Editing an antibody Fv against a DUF406 family protein

The target is a DUF406 family protein from Glaesserella parasuis.

Target sequence (residues carry no prefix): MSECNSSSCCSIDVGTIIDNSDCAVNFTQLYTTKAEAEDALAFLTSKARSTESEPCEITSEIISTENGFQLTACFKFSYQVESMIFELGMR

Starting Fv (H: heavy, L: light, each chain numbered sequentially): VH: QVQLVQSGAEVKKPGASVKVSCKASGYTFTDSLMHWVRQAPGQGLEWVGWILPEYGVTFYAQKFRGRVTMTRDTSISTAYMELSRLRSDDTAVYYCARAGGGDGGFWDVLDPWGRGTLVTVSS VL: QAVLTQPPSVSGAPGQRVTISCTGSSSNIGGGKFVHWYQQLPGTAPKLLIYENNQRPSGVPDRFSGSKSGTSASLAITGLQAEDEADYYCQSLESKELALVFGGGTQLTVL

In silico complex, binder last:
Amino acid sequence: MSECNSSSCCSIDVGTIIDNSDCAVNFTQLYTTKAEAEDALAFLTSKARSTESEPCEITSEIISTENGFQLTACFKFSYQVESMIFELGMR
Amino acid sequence: QVQLVQSGAEVKKPGASVKVSCKASGYTFTDSLMHWVRQAPGQGLEWVGWILPEYGVTFYAQKFRGRVTMTRDTSISTAYMELSRLRSDDTAVYYCARAGGGDGGFWDVLDPWGRGTLVTVSS
Amino acid sequence: QAVLTQPPSVSGAPGQRVTISCTGSSSNIGGGKFVHWYQQLPGTAPKLLIYENNQRPSGVPDRFSGSKSGTSASLAITGLQAEDEADYYCQSLESKELALVFGGGTQLTVL
Repeated sequence: MSECNSSSCCSIDVGTIIDNSDCAVNFTQLYTTKAEAEDALAFLTSKARSTESEPCEITSEIISTENGFQLTACFKFSYQVESMIFELGMR
Repeated sequence: QVQLVQSGAEVKKPGASVKVSCKASGYTFTDSLMHWVRQAPGQGLEWVGWILPEYGVTFYAQKFRGRVTMTRDTSISTAYMELSRLRSDDTAVYYCARAGGGDGGFWDVLDPWGRGTLVTVSS
Repeated sequence: QAVLTQPPSVSGAPGQRVTISCTGSSSNIGGGKFVHWYQQLPGTAPKLLIYENNQRPSGVPDRFSGSKSGTSASLAITGLQAEDEADYYCQSLESKELALVFGGGTQLTVL
């Protein structure tokens, strides 16, 4: 999977000043079954949609390995605050 | 149990500032946003903004930008909202509310709420 | 003006069903944003009643239910009881400003 970055990340100056940090969030996790990987992707996608102000760009893949199914996903938000909120949802 | 304990009622004159506190217990303070919402007497609910306690990052409703400052002290699990240049239409009950709720809400769900702090602004 | 529109009041007799509407727009409810509902008993803080359109937190009886369609949401209360007399607020996210927005509130009277 290509490096998950966003150099065009914007900040909304409505409180704390936020610099042009990366608005992209990487996720990589190994799952026992493909269904579990798909459920995890659906959960993360739902969290992203609840956070976004403009449509979040989501790229993902699930790769079969000898140890299971590896989910790799990249969530690119328009604003840094959205990526920060999204990362709280991943905890 | 999750509790949000707010500071007591305040009476202020126009032009002054007020700082309301909200002490959290029963959960990890830095794991959730803290929202502030106000309610003028006989009126509806109005969102003021939020703070992310781990980093002190804030996000304010446009109406309050320039007059509101939200801070926190993570060592005592306490959030603060300060409103400056008060005017009579700032008279309201100010609530803190945790984001996320117990079993399934996330950042845009408010659960639980503090009991509120009445701020009265009068000449 | 509240961003989300609710009727100012509704009423019903004990045991009846009432509904409370919440109408938004394409930049909030109609844009795939969740609707949450709060109950405010007289003299108290709001309490979460329904979250994420139709989910009940622990302790909320199943006679409260929520739904969402298009740009609108609805709270339904069946088996109306005297203690349901309260103000009810819908809440969503306004995506253009990433701001939480509330309806104007609905006063429920149990007759």

None of these antibodies has been made or assayed; all structures and binding effects are predictions.

Mutant 1. The first parent is the starting design, and H:F106N replaces its CDR-H3 phenylalanine, which rests against K47, I85 and G89 of the target. Predicted affinity falls, and the parent stays. The mutant cannot be placed on the target reliably, so its contacts are unknown, but a small polar amide is probably a poor substitute for a ring covering nonpolar surface.

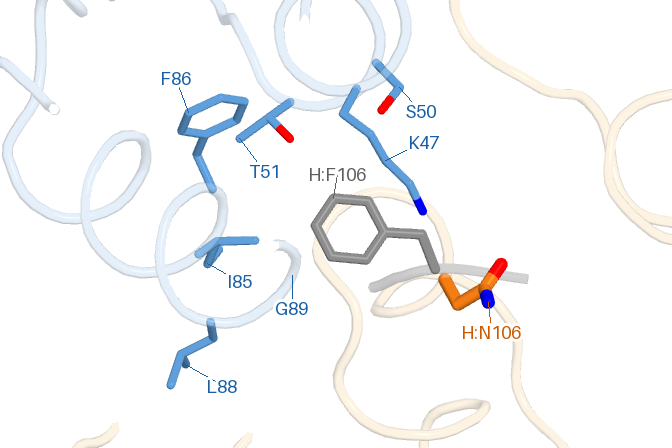
H:F106N, with the old side chain in gray, the new one in orange and target residues, including K47, I85 and G89, in blue. Throughout, dashed lines are the polar contacts of just the one model drawn; the description keeps to bonds found in a majority of the models.

Mutant 2. H:Y55M changes a CDR-H2 tyrosine that lies against M84. The edit is predicted to be harmless, but brings no gain and is not kept. Methionine still meets M84, while H:F59 gains V81, H:F106 gains L88 and H:D31 loses its salt bridge to R91. Nonpolar contact seems to matter more here than the ring or its hydroxyl.

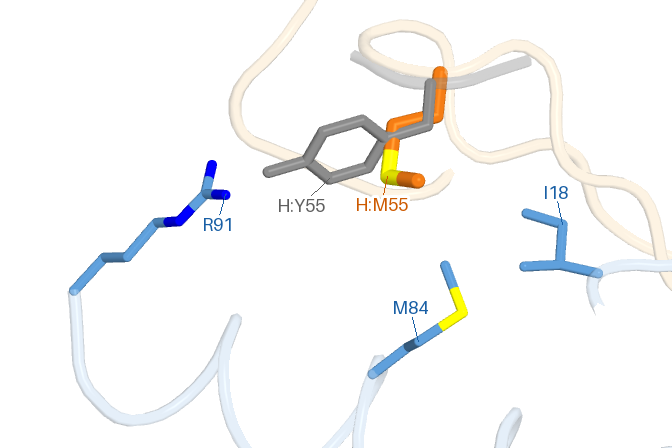
H:Y55M with target residues I18, M84 and R91.

Mutant 3. H:L33F enlarges a CDR-H1 leucine in contact with L88. The mutant ranks worse and is set aside. The ring reaches both I85 and L88, and the light chain gains contacts with K47 and S50. However, the H:D31 salt bridge, the H:F59 contact with I12 and the hydrogen bond from H:W107 to the S50 backbone all disappear. The extra bulk may shift how the whole Fv sits.

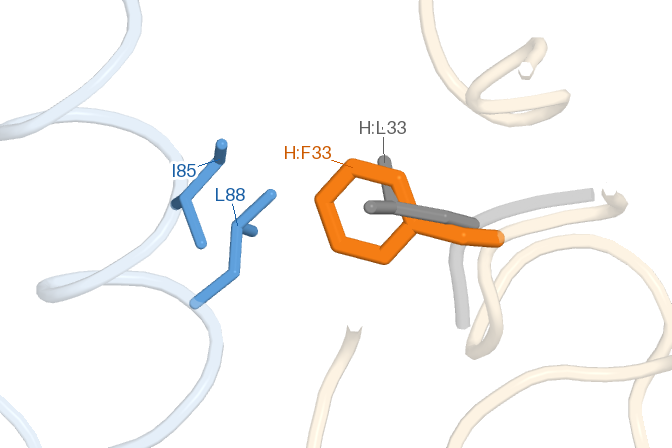
H:L33F beside target residues I85 and L88.

Mutant 4. L:S95N alters a CDR-L3 serine that sits against S53. This is a better predicted binder, and it becomes the parent. The asparagine only grazes E52 and S53, so its own contacts do not explain the gain. Elsewhere, the H:T30 backbone bonds to R91, H:L33 meets I85 and H:L52 meets M84, while H:V57 leaves M84 and H:F59 leaves I12. The benefit may come from this resettling of the heavy chain.

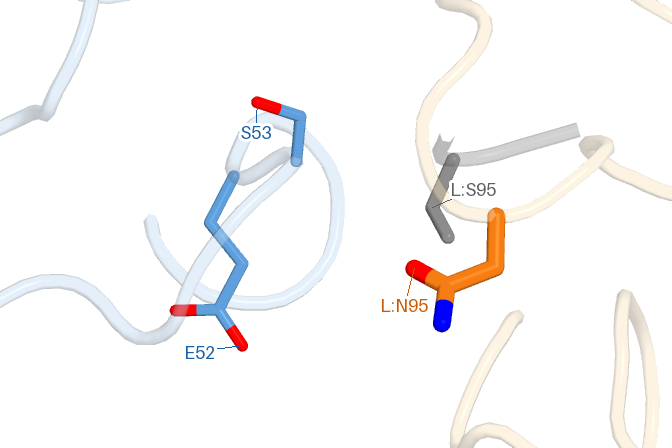
L:S95N near E52 and S53 of the target.

Mutant 5. H:F106D puts a negative charge in place of the ring that, in this parent, covers K47, I85, F86, L88 and G89. Predicted affinity falls sharply, and phenylalanine stays. Aspartate keeps contact with K47, forming a salt bridge, and hydrogen-bonds to S50, but gives up the other four residues. Hydrogen bonds to R91 and T16 are lost elsewhere. The new polar pairings probably cannot repay the cost of stripping water from a carboxylate and uncovering a hydrophobic helix face.

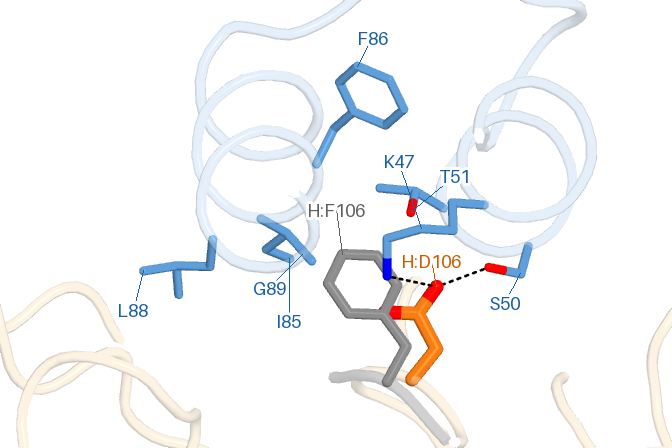
H:F106D among target residues K47, S50, I85, F86, L88 and G89.

Mutant 6. H:L52I moves the branch point of a CDR-H2 side chain that touches M84 and L88. The mutant outperforms the parent in silico and replaces it. Isoleucine makes only light contact with V81, M84, I85 and L88. H:D31 now lies against R91, while H:V57 loses I18 and H:F106 loses L88. These contacts offer no clear explanation; perhaps leucine's particular shape fits this spot less comfortably.

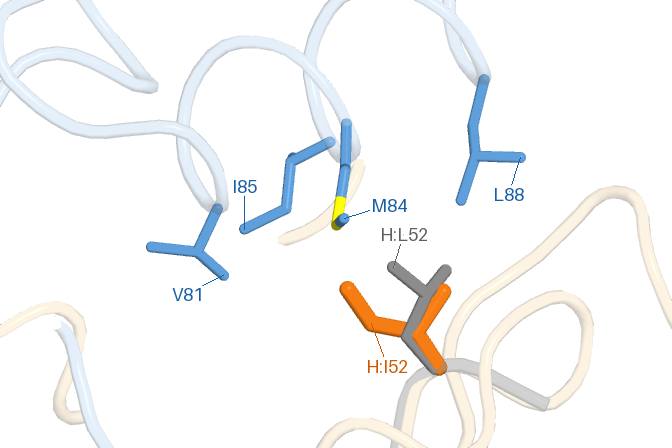
H:L52I facing target residues V81, M84, I85 and L88.

Mutant 7. H:W50M replaces a CDR-H2 tryptophan pressed against I85. The edit is predicted to be very harmful and is dropped. Methionine hardly reaches I85, H:F106 exchanges I85 and F86 for S50, and H:W107 loses its bond to the S50 backbone. The broad, rigid indole likely both covers I85 and supports CDR-H3, which a slim, flexible chain does poorly.

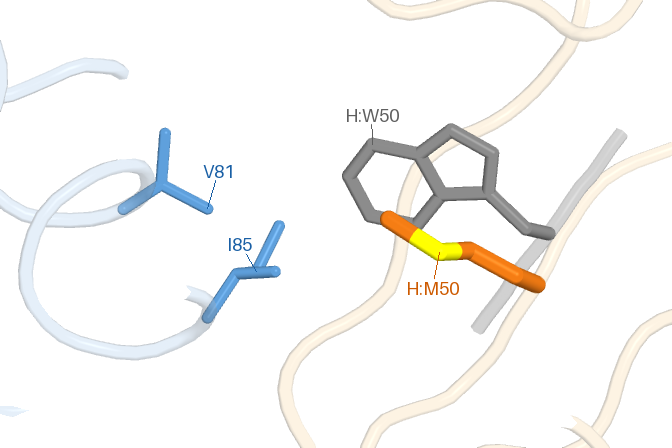
H:W50M with target residues V81 and I85.

Mutant 8. H:I52V removes one carbon from the isoleucine that skims V81, M84, I85 and L88. The result is a poorer predicted binder, so isoleucine remains. Valine retains just a faint contact with L88, and the H:T30 backbone bond to R91 is gone. It is probably too short to span this hydrophobic patch.

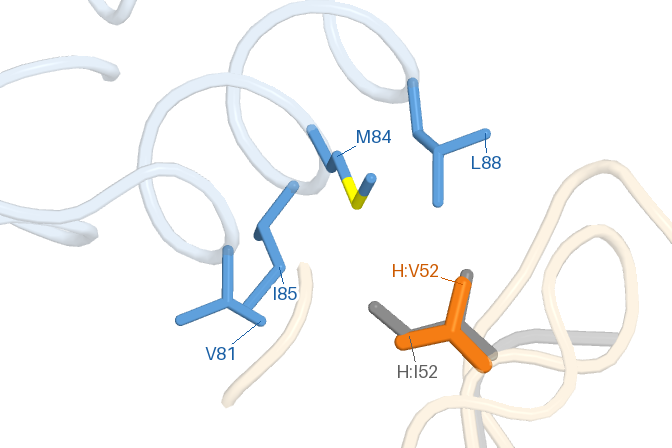
H:I52V opposite target residues V81, M84, I85 and L88.

Mutant 9. H:A99S adds a hydroxyl to a CDR-H3 alanine that has no consistent contact with the target. The mutant underperforms in silico and is discarded. Serine finds no lasting partner either, but H:F106 trades I85, F86 and G89 for S46 and S50, and the H:G105 backbone bonds to K47. This suggests that a residue outside the contact surface can matter by shaping its loop.

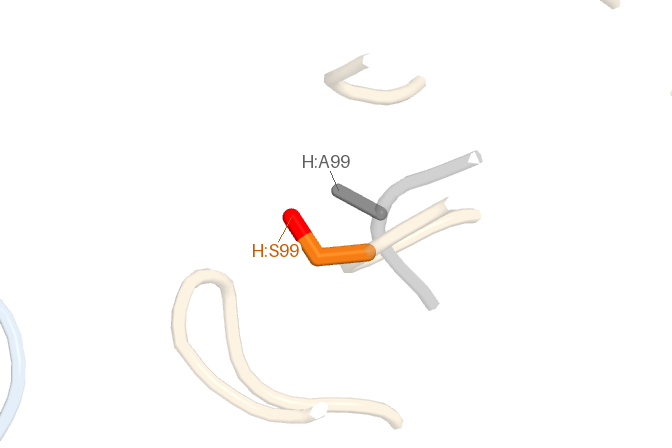
H:A99S, with no target residue close enough to be drawn.

Mutant 10. L:L93R places a long, positively charged side chain where a CDR-L3 leucine just brushes S50. Predicted affinity rises, and the edit joins L:S95N and H:L52I in the parent. Arginine hydrogen-bonds to the backbone of S50, T51 and E52, where a target helix gives way to a loop. Carbonyl oxygens at a helix's C-terminal end often lack partners, so the guanidinium group plausibly acts as a cap.

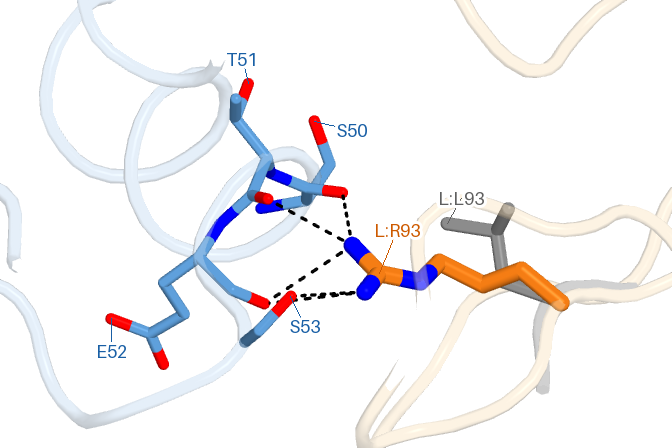
L:L93R alongside target residues S50, T51, E52 and S53.

Mutant 11. L:K96Q neutralizes a CDR-L3 lysine that forms a salt bridge with the target's E54. Predicted affinity is essentially unchanged, and the parent stands. Glutamine loses the bridge and only grazes S53. The ion pair may be worth little, as is common when water competes for both charges.

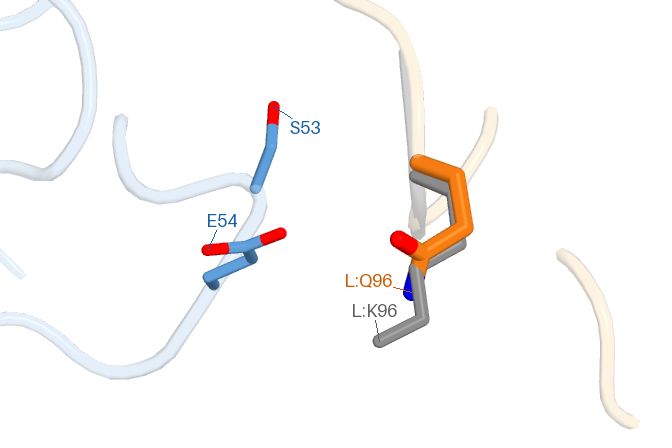
L:K96Q near target residues S53 and E54.

Mutant 12. H:V57A trims a CDR-H2 valine resting on V14. The mutant ranks level with the parent and is not adopted. Alanine lets go of V14 and makes only slight contact with T16, suggesting that this position's hold on the target loop contributes little.

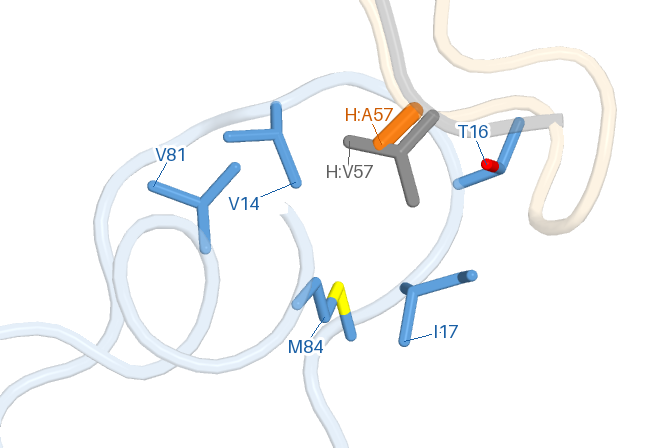
H:V57A with target residues V14, T16, I17, V81 and M84.

Mutant 13. H:D31N removes the charge from a CDR-H1 aspartate that lies against R91 and forms a salt bridge with it. The edit is predicted to be harmless, though the parent keeps aspartate. Asparagine stays against R91 and hydrogen-bonds to it, so a neutral polar partner appears sufficient.

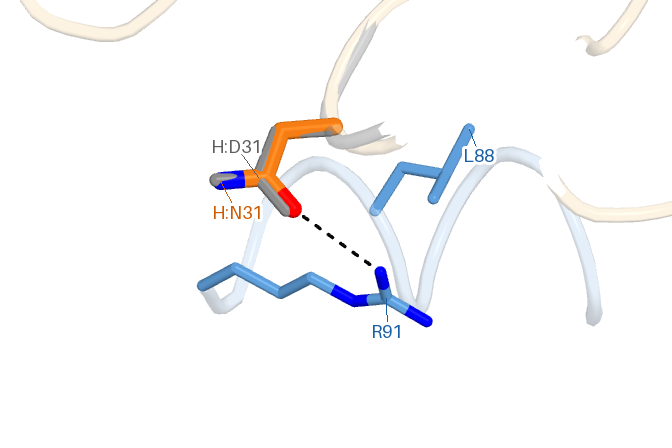
H:D31N beside target residues L88 and R91.

Mutant 14. H:L33A shrinks the CDR-H1 leucine, which in this parent contacts I85. Predicted affinity falls, and leucine is retained. Alanine scarcely reaches L88, and although L:L98 picks up I85, H:W107 loses its bond to the S50 backbone. Phenylalanine here costs the same bond, so leucine's intermediate size may be what seats the neighboring loop.

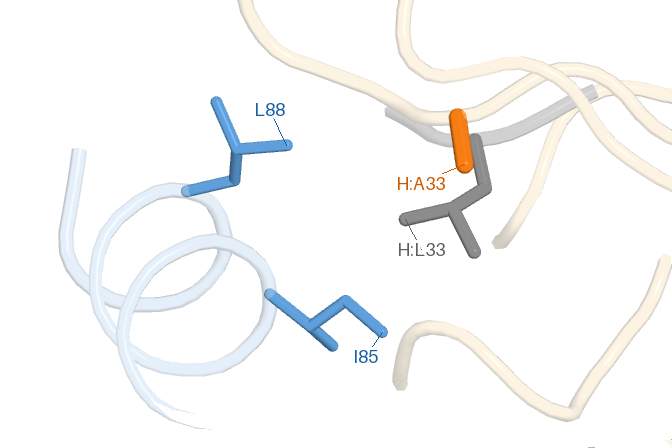
H:L33A with I85 and L88 of the target.

Mutant 15. H:F59I swaps a CDR-H2 ring touching I12 and V14 for a branched aliphatic chain. The mutant is neither a better nor a poorer predicted binder, and the parent is unchanged. Isoleucine keeps only V14, while H:V57 gains M84 and L:L98 gains I85. These additions may offset the loss of I12.

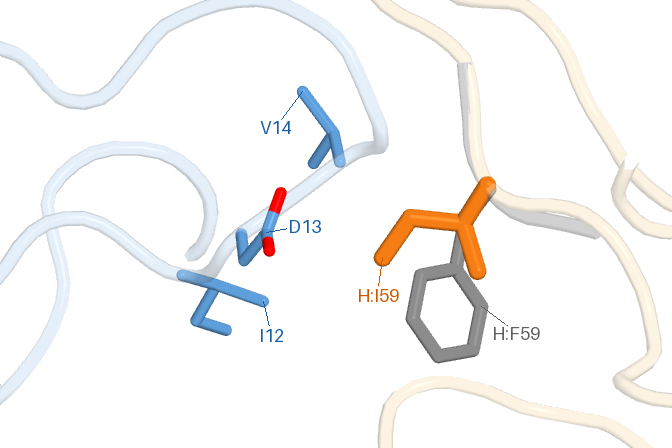
H:F59I next to target residues I12, D13 and V14.

Mutant 16. H:I52M puts an unbranched chain in place of the isoleucine that lightly touches V81, M84, I85 and L88. Predicted affinity holds steady, and the edit is not carried forward. Methionine settles against M84, I85 and L88, and L:L98 gains I85. The closer packing may be balanced by the cost of ordering a flexible side chain.

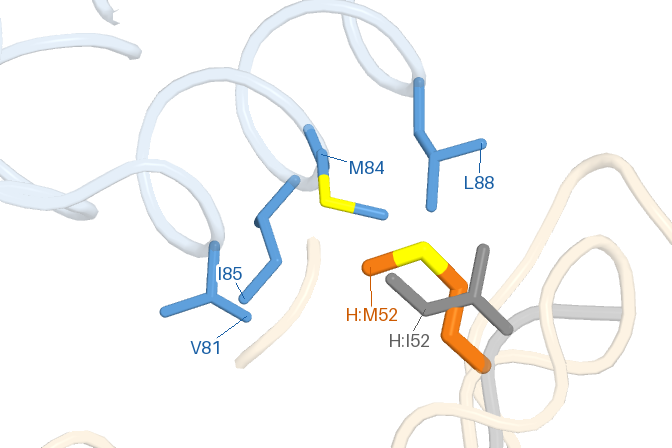
H:I52M with target residues V81, M84, I85 and L88.

Mutant 17. H:T30D introduces an acid at a CDR-H1 position whose backbone hydrogen-bonds to R91. The mutant ranks about the same, so threonine stays. Aspartate makes only glancing contact with L88 and R91 and forms no salt bridge. A nearby opposite charge seems to add little without the geometry to pair.

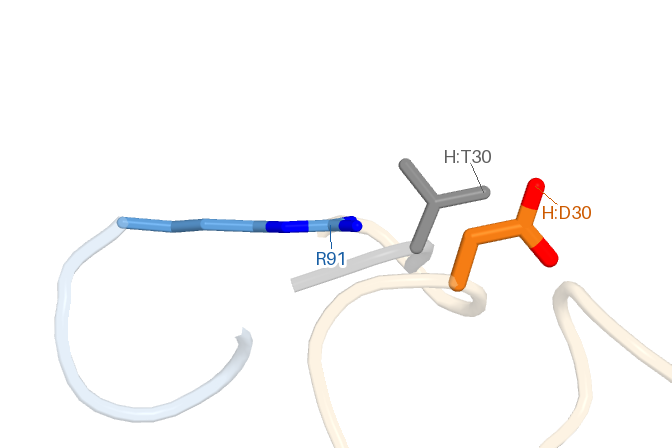
H:T30D near target residue R91.

The best design overall is mutant 10, which carries H:L52I, L:L93R and L:S95N. It is a far better predicted binder than the start, and its interface is modelled with confidence.

Final Fv: VH: QVQLVQSGAEVKKPGASVKVSCKASGYTFTDSLMHWVRQAPGQGLEWVGWIIPEYGVTFYAQKFRGRVTMTRDTSISTAYMELSRLRSDDTAVYYCARAGGGDGGFWDVLDPWGRGTLVTVSS VL: QAVLTQPPSVSGAPGQRVTISCTGSSSNIGGGKFVHWYQQLPGTAPKLLIYENNQRPSGVPDRFSGSKSGTSASLAITGLQAEDEADYYCQSRENKELALVFGGGTQLTVL

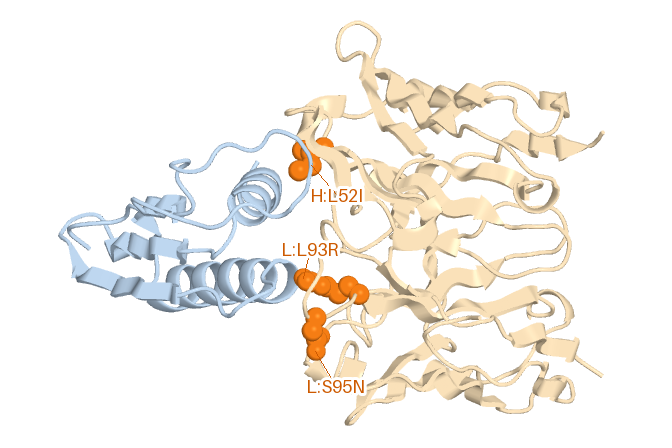
The final complex, with the target in pale blue, the binder in pale orange and side chains that differ from the start as orange spheres.

The predictions favor, above all, a binder that covers the target's hydrophobic helix face from V81 to G89, centered on I85. Large aromatics suit H:50 and H:106, with the unvaried H:W107 also touching I85 and bonding to the S50 backbone. Around them, fit matters: H:33 prefers leucine to phenylalanine or alanine, and H:52 prefers isoleucine or methionine to leucine or valine. At the polar stretch from S50 to S53, the predictions favor arginine at L:93 to donate hydrogen bonds to the backbone, and asparagine at L:95 for less clear reasons.

H:30, H:31, H:55, H:57, H:59 and L:96 each tolerate the one alternative tried, even where it removes a salt bridge. The changes to avoid, by these predictions, are small polar residues at H:106, loss of the ring at H:50, and edits such as H:A99S that appear to draw CDR-H3 away from I85 and F86.